Antibody swaps at the surface of ribosomal protein L17

The target was 50S ribosomal protein L17 from Candidatus Nasuia deltocephalinicola.

Target sequence: MRHYFKFRSFGSSNSYRKSLFINLCNCLIKYEFLNIGLLKAKELKIFLEPIITISKNYSNFNFKFLYKKIKNIDTIFKLFKIIGPRYVFKNGGYLKIYKNGFRKGDNSSTCIISFV

Starting antibody Fv, numbered sequentially along each chain: VH: QVQLPESGPRLVKPSETLSLTCSVSGESINNTDYYWTWIRQHPGKGLEWIGNIFYSGRTYYSPSLKTRLTISIDTSKNQFYLRLNSATAADTAVYYCARGSARPRGGSKFQFAMDVWGQGTTVTVSS VL: DIVMTQSPLSLPVTPGEPASISCRSSQSLLLFPGYQLLDWYLQKPGQSPQLLIYLASNRASGVPDRFSGSGSGTYFTLKISRVEAEDVGVYYCMQEDFFIYTFGQGTKVEIK

A model of the two together, with the target as the first chain:
Amino acid sequence: MRHYFKFRSFGSSNSYRKSLFINLCNCLIKYEFLNIGLLKAKELKIFLEPIITISKNYSNFNFKFLYKKIKNIDTIFKLFKIIGPRYVFKNGGYLKIYKNGFRKGDNSSTCIISFV
Amino acid sequence: QVQLPESGPRLVKPSETLSLTCSVSGESINNTDYYWTWIRQHPGKGLEWIGNIFYSGRTYYSPSLKTRLTISIDTSKNQFYLRLNSATAADTAVYYCARGSARPRGGSKFQFAMDVWGQGTTVTVSS
Amino acid sequence: DIVMTQSPLSLPVTPGEPASISCRSSQSLLLFPGYQLLDWYLQKPGQSPQLLIYLASNRASGVPDRFSGSGSGTYFTLKISRVEAEDVGVYYCMQEDFFIYTFGQGTKVEIK
Repeated sequence: MRHYFKFRSFGSSNSYRKSLFINLCNCLIKYEFLNIGLLKAKELKIFLEPIITISKNYSNFNFKFLYKKIKNIDTIFKLFKIIGPRYVFKNGGYLKIYKNGFRKGDNSSTCIISFV
Repeated sequence: QVQLPESGPRLVKPSETLSLTCSVSGESINNTDYYWTWIRQHPGKGLEWIGNIFYSGRTYYSPSLKTRLTISIDTSKNQFYLRLNSATAADTAVYYCARGSARPRGGSKFQFAMDVWGQGTTVTVSS
Repeated sequence: DIVMTQSPLSLPVTPGEPASISCRSSQSLLLFPGYQLLDWYLQKPGQSPQLLIYLASNRASGVPDRFSGSGSGTYFTLKISRVEAEDVGVYYCMQEDFFIYTFGQGTKVEIK
């Protein structure tokens, strides 16, 4: 097992990693906060900020666009019914990253990403 | 327990403004999981949706009432309001406020329906 | 505007028997498979309305399993497998087109 560790990817590893990332997106929308690594939080913020902007205005086009990105109907429903209307008067900055205070070792940097 | 008492004048003269208050108790109106709703019920008839408001101040109005309707929110008082201008006898009804929810319930589906309702207040529009 | 039409408008029942109420919309309420934008409410005598069914088929918290919802597109049904005396009242369907809501006329259920 350990001697084959250099084969960490399987043929569909991109699909697997994308699926895990989408699951994090769904969790952030559902719970409105996550405690995760700083790099992942920055990725989530960059990905979700434009999606939240689109969710301010329901249309069939915007729904199909979000469906391509998110795939989870419950998440899209919450985006259009709650999240979008919540931030309709704000232009960007819907998510904020809070670094956990003093940390030991930069390799394990963690933070909280949440809706403002 | 969450409660949504409605209050305001029970008698309104024609052409005057119908004004109602919904006082939210047992939770904060700032809770980002919810939106707030007005509904009415005419004597001997069914329910009619009036409009929604979010704590951000975003509103959505029934098309039939939109030109006369203002719904507003005061988060510091934990209240939201209905104002209906130029009242007529046709505005006589029981008025309800309600809470809509975006919480997931049982399985993966979200509930967006109105899950908590006030007791209702009767408003009569007559001379 | 979406028009919601209920049938029947009055439904006398005998306790222990099944009951069925239909609701038709002038436009499809299908957003996605499993997401029919239709809810059912019950208003018991002298009470405020209460949520029974959301998204066509999901029972709200505390609603007995004798209540079930079904349907797709423009035609929906609420069923009570065995009516109890406490089930009397007026049943409403409501469409939720994200931000504009429309109720049906109501169906009055009462004991024969």

All structures and outcomes described here were computed rather than measured.

In the first trial, the predicted outcome of heavy-chain Lys109Leu/Phe112Ile was a loss of binding. Phe112 had rested against target Phe77, Lys78, Lys81 and Ile82, while Lys109 had only grazed target Asp74. The variant could not be placed reliably on the target, so its contacts offered no explanation.

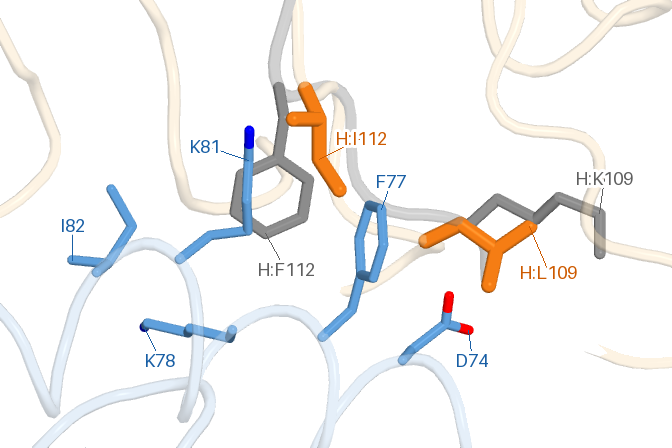
Heavy-chain Lys109Leu/Phe112Ile laid onto the earlier pose, with old side chains gray, new ones orange, and target Asp74, Phe77, Lys78, Lys81 and Ile82 blue. Dashes in these pictures mark polar contacts in a single prediction; the discussion ignores those that don't recur across predictions.

With heavy-chain Phe54Tyr/light-chain Phe32His, predicted affinity improved. Tyr54 kept the ring's contact with target Ile82 and Pro85 and added a hydrogen bond to the backbone of target Lys81. Light-chain His32 stayed against target Ile73 but traded target Phe63 for Tyr67, and heavy-chain Tyr35 came to rest on target Lys81. Rings that can both pack and hydrogen-bond may have suited these partly polar sites, though neither swap was tested alone. Both entered the running best.

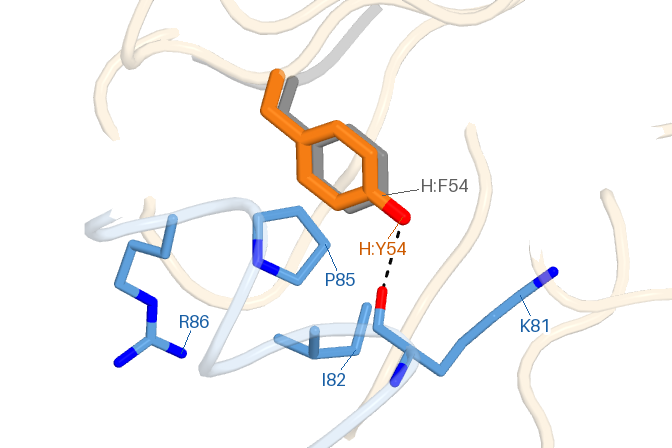
Heavy-chain Phe54Tyr with target Lys81, Ile82, Pro85 and Arg86.

In the heavy-chain Asp33Thr/Ser108Asn variant, the modelled interaction was about as strong as before. Thr33 removed a negative charge from beside target Glu32 but only brushed target Ile82 and Arg86. Asn108, like the serine, scarcely reached target Asp74. Relieving the apparent repulsion brought no clear benefit, and neither swap was kept.

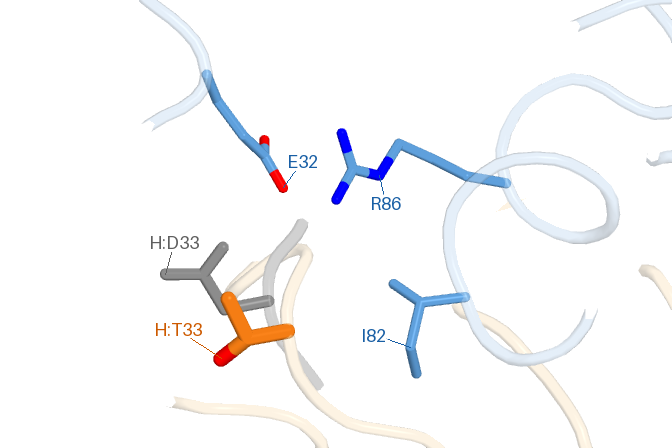
Heavy-chain Asp33Thr with target Glu32, Ile82 and Arg86.

Given light-chain Leu31Val/Phe99Leu, the variant was expected to roughly equal the running best. Leu31 had lain against target Tyr58, Phe63 and Phe77, whereas the shorter valine retained only Phe63. Leu99 lost the phenylalanine's contact with target Tyr58. This aromatic patch seemed to tolerate thinner packing, but the swaps were set aside.

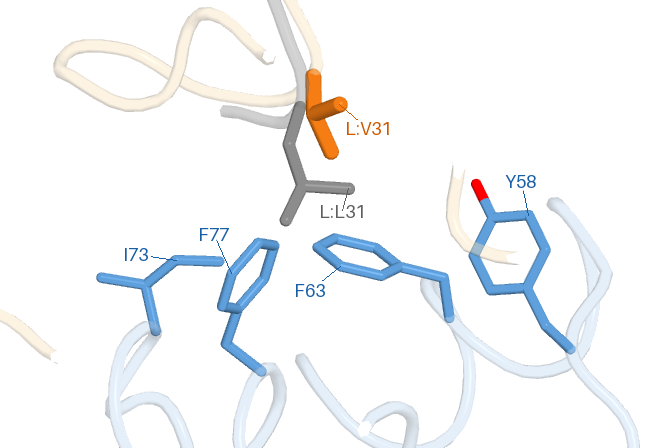
Light-chain Leu31Val with target Tyr58, Phe63, Ile73 and Phe77.

For heavy-chain Gly107Asp/Phe112Ser, the computed change in binding was negligible. Position 107 made no lasting contact in either form. Ser112 still met target Phe77 but gave up Lys78, Lys81 and Ile82, and light-chain Leu31 and Leu37 lost their hold on target Phe77. The large ring at 112 was apparently less essential than its contacts suggested. The running best stood.

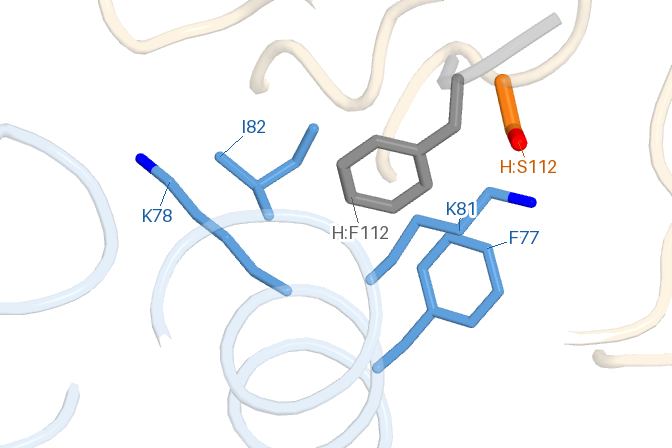
Heavy-chain Phe112Ser with target Phe77, Lys78, Lys81 and Ile82.

Taken as a pair, heavy-chain Thr32Leu/light-chain Leu37Phe appeared neutral for predicted binding. Leu32 still lay against target Arg86 and hydrogen-bonded to it through the binder's backbone, which required no particular side chain. Phe37 reached target Lys81 as well as Phe77, but contacts elsewhere lapsed, including that of light-chain His32 with target Tyr67. Gains and losses may have cancelled, and the pair was dropped.

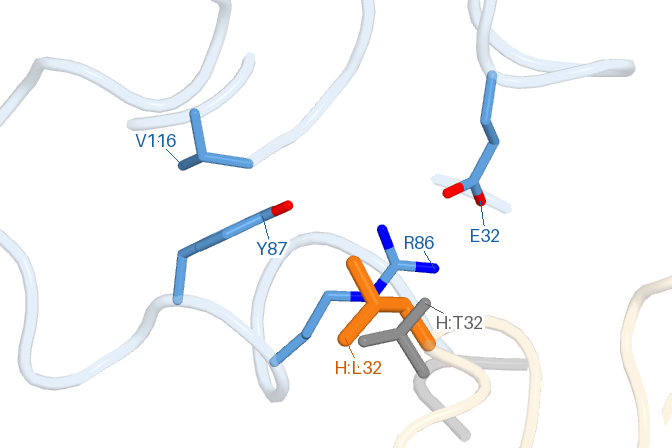
Heavy-chain Thr32Leu with target Glu32, Arg86, Tyr87 and Val116.

The predicted outcome of heavy-chain Asp33Asn was essentially no change. The neutral amide ended the like-charge pairing with target Glu32 and formed a hydrogen bond to target Arg86. As with threonine, a seemingly better local match counted for little, and Asp33 stayed.

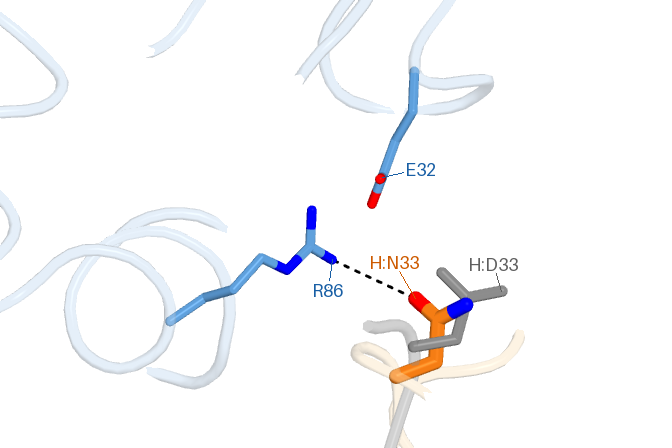
Heavy-chain Asp33Asn with target Glu32 and Arg86.

With heavy-chain Thr32Arg/Pro104Phe/Lys109Ile, predicted affinity improved greatly. Arg32 lost the backbone hydrogen bond to target Arg86 and sat near its positive charge, but formed a salt bridge with target Glu32. Where Pro104 had only skimmed target Lys30, the larger phenylalanine pressed against both Lys30 and Asp74. Ile109 lost the lysine's faint touch on target Asp74.

Elsewhere, heavy-chain Tyr35 took over from Tyr54 in bonding to the backbone of target Lys81, heavy-chain Arg58 bonded to the backbone of target Lys56, and heavy-chain Asp33 no longer crowded target Glu32. Charge pairing, added packing and these adjustments could all have contributed. The three swaps were carried forward together.

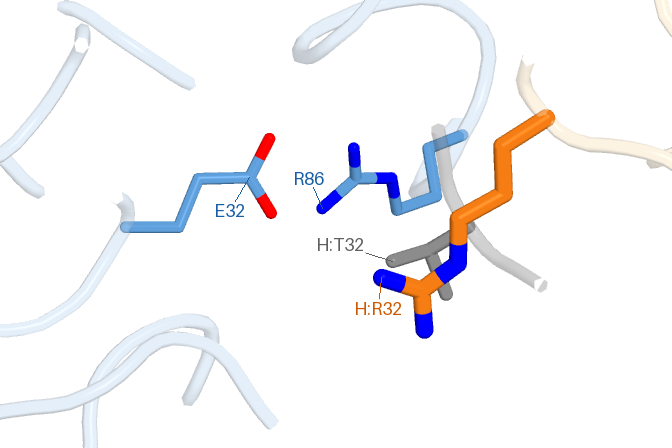
Heavy-chain Thr32Arg with target Glu32 and Arg86.

In the heavy-chain Ala102Val variant, the modelled interaction was strengthened. Both residues contacted target Ile82, but valine's two extra methyl groups probably fitted that nonpolar side chain more snugly. The gain came even though heavy-chain Arg103 neared the like charge of target Lys78 and heavy-chain Phe104 slipped off target Lys30. Val102 joined the running best.

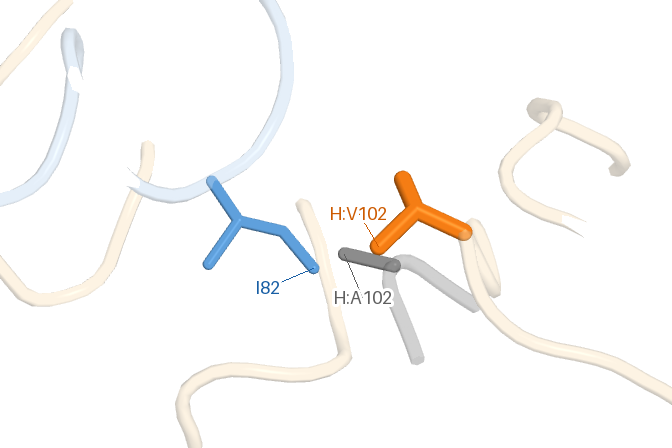
Heavy-chain Ala102Val with target Ile82.

Given heavy-chain Asp33Asn/Gly107Asp, the variant was expected to fall far short of the running best. Position 33 made only glancing contacts before and after, while Asp107 gained a salt bridge to target Lys30 where glycine had held nothing. However, heavy-chain Tyr35 and Arg58 lost their hydrogen bonds to the target backbone, and heavy-chain Tyr54 left target Arg86. Those losses may have outweighed the new bridge, and the swaps were discarded.

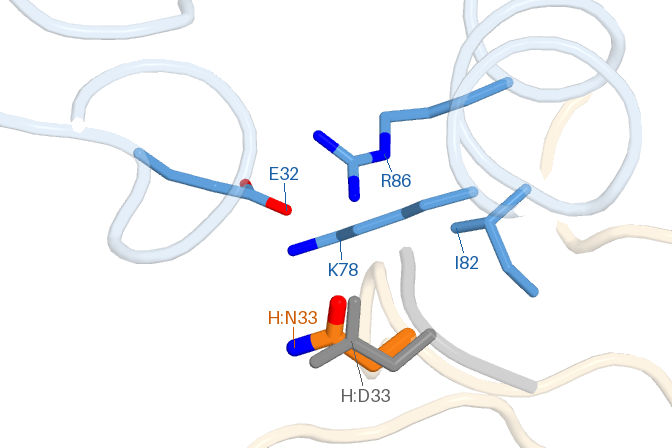
Heavy-chain Asp33Asn with target Glu32, Lys78, Ile82 and Arg86, the old binder laid onto the new pose.

For heavy-chain Gly107Asp/light-chain Glu96Asp, the computed change in binding was a large decrease. Asp107, like the glycine, found no steady partner, and Asp96 kept the salt bridge to target Lys81, so the contacts did not explain the drop. A shorter acid might have strained that bridge, or losing glycine might have constrained the heavy-chain loop. Neither swap was kept.

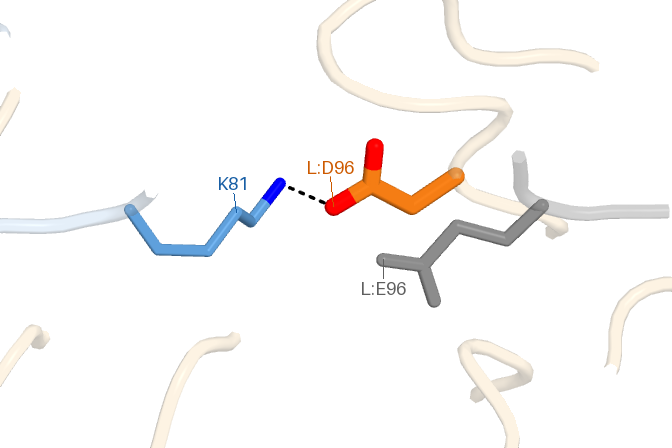
Light-chain Glu96Asp with target Lys81.

Taken together, heavy-chain Gly107Asp/light-chain Gln36Asn appeared to disfavor predicted binding. Light-chain position 36 had no stable contact either way, and Asp107 came just within reach of target Lys30 and Asp74. The antibody shifted on the target, and heavy-chain Tyr35 and Arg58 again lost their bonds to its backbone, suggesting an indirect effect. The running best was unchanged.

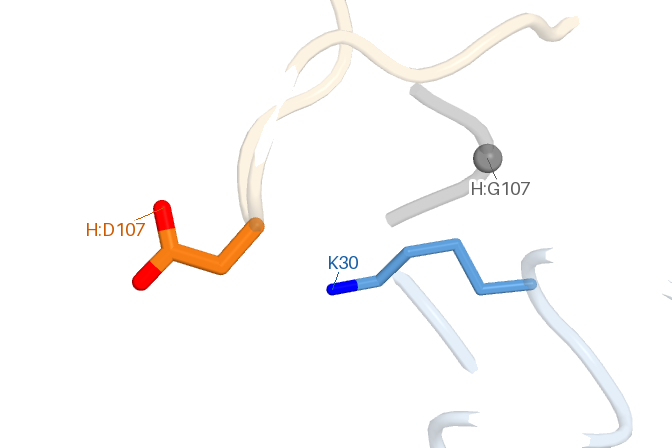
Heavy-chain Gly107Asp with target Lys30, the old binder laid onto the new pose.

The predicted outcome of heavy-chain Asp33Asn/Gly107Asp with light-chain Glu96Asp was a large loss. Asn33 and Asp107 touched the target only lightly, and Asp96 still paired with target Lys81, leaving the cause unclear. The variant was rejected. Gly107Asp was common to this run of losses, but it was never isolated and had been tolerated alongside heavy-chain Phe112Ser, so any cost probably depended on the surrounding loop.

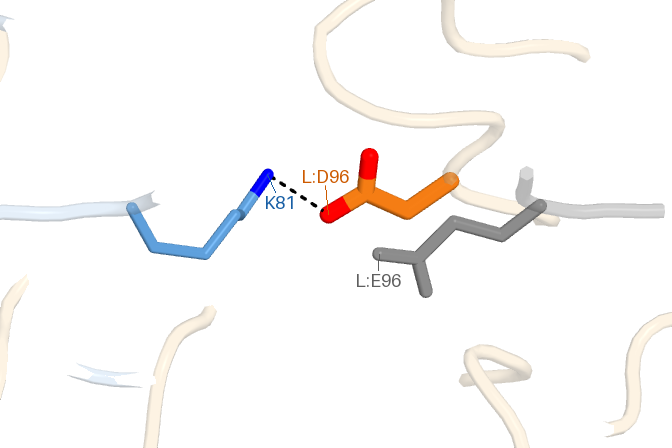
Light-chain Glu96Asp beside target Lys81.

With heavy-chain Arg32Met, predicted affinity was roughly maintained. Methionine only brushed target Glu32, Ile82 and Arg86, giving up the salt bridge to Glu32 but also escaping the like charge of Arg86. These effects may have offset each other, and the bridge did not appear indispensable. Arg32 was retained.

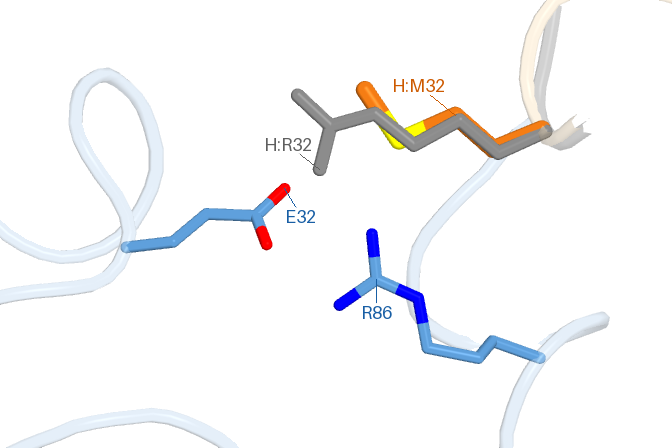
Heavy-chain Arg32Met with target Glu32 and Arg86.

In the variant combining heavy-chain Tyr54Trp with light-chain Leu31His/Tyr35Gly, the modelled interaction was greatly weakened. Trp54 kept target Pro85 but lost Arg86, and His31 left target Phe63 and Phe77 for a faint contact with Ile73. Gly35 gave up the tyrosine's packing against target Ile73 and Phe77 and its hydrogen bond to Asp74. The antibody also shifted, and heavy-chain Arg32 lost its salt bridge. Uncovering the hydrophobic patch was a plausible cause, though no single swap could be blamed, and none was kept.

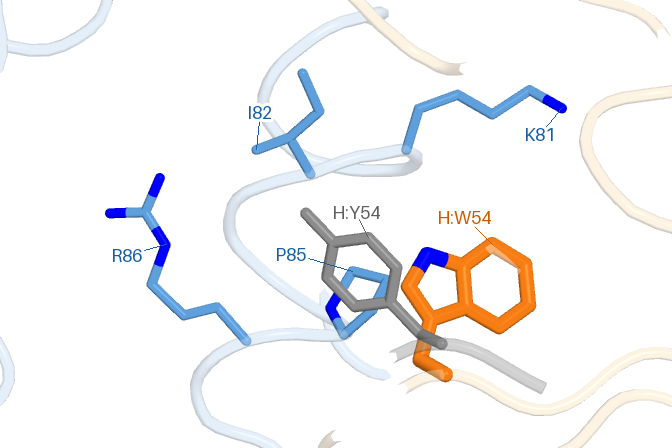
Heavy-chain Tyr54Trp with target Lys81, Ile82, Pro85 and Arg86.

The best design overall carried heavy-chain Thr32Arg/Phe54Tyr/Ala102Val/Pro104Phe/Lys109Ile and light-chain Phe32His. It was predicted to bind far better than the starting antibody, with a confidently modelled interface.

Final sequence: VH: QVQLPESGPRLVKPSETLSLTCSVSGESINNRDYYWTWIRQHPGKGLEWIGNIYYSGRTYYSPSLKTRLTISIDTSKNQFYLRLNSATAADTAVYYCARGSVRFRGGSIFQFAMDVWGQGTTVTVSS VL: DIVMTQSPLSLPVTPGEPASISCRSSQSLLLHPGYQLLDWYLQKPGQSPQLLIYLASNRASGVPDRFSGSGSGTYFTLKISRVEAEDVGVYYCMQEDFFIYTFGQGTKVEIK

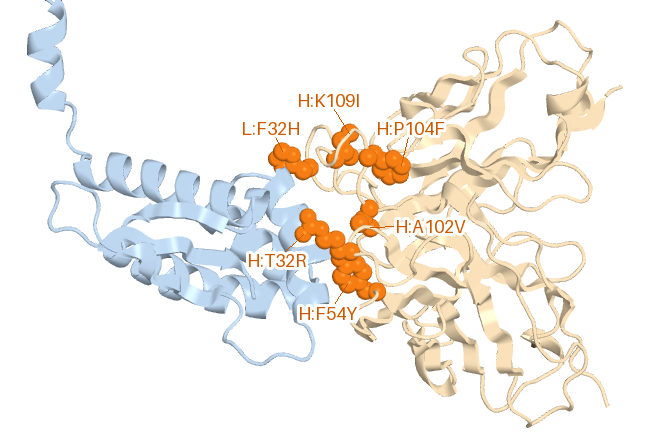
The final complex, with the target pale blue, the binder pale orange and the side chains that differ from the start as orange spheres.

The predictions favored nonpolar and aromatic cover for the target's helical surface, edged with polar bonds. Light-chain Leu31, His32 and Tyr35 covered target Phe63, Ile73 and Phe77, with the two rings hydrogen-bonding to target Tyr67 and Asp74. Heavy-chain Phe110 and light-chain Phe98 and Phe99 added aromatic packing. Target Lys81 took an acid, light-chain Glu96, at its charge and a tyrosine, heavy-chain Tyr35, at its backbone, while heavy-chain Tyr54, Ser56 and Arg58 gathered around target Pro85. The only gain traced to a single swap was valine at heavy-chain 102, against target Ile82. Polar rings at heavy-chain 54 and light-chain 32 were favored as a pair, and hydrophobic residues at heavy-chain 104 and 109 together with a long side chain, arginine or methionine, at heavy-chain 32.

The predictions disfavored combinations that stripped light-chain Leu31 and Tyr35, shortened light-chain Glu96, or put aspartate at heavy-chain 107 in the remodelled loop. They gave no clear reward for neutralizing heavy-chain Asp33, and none for a new salt bridge that came with lost hydrogen bonds to the target's backbone.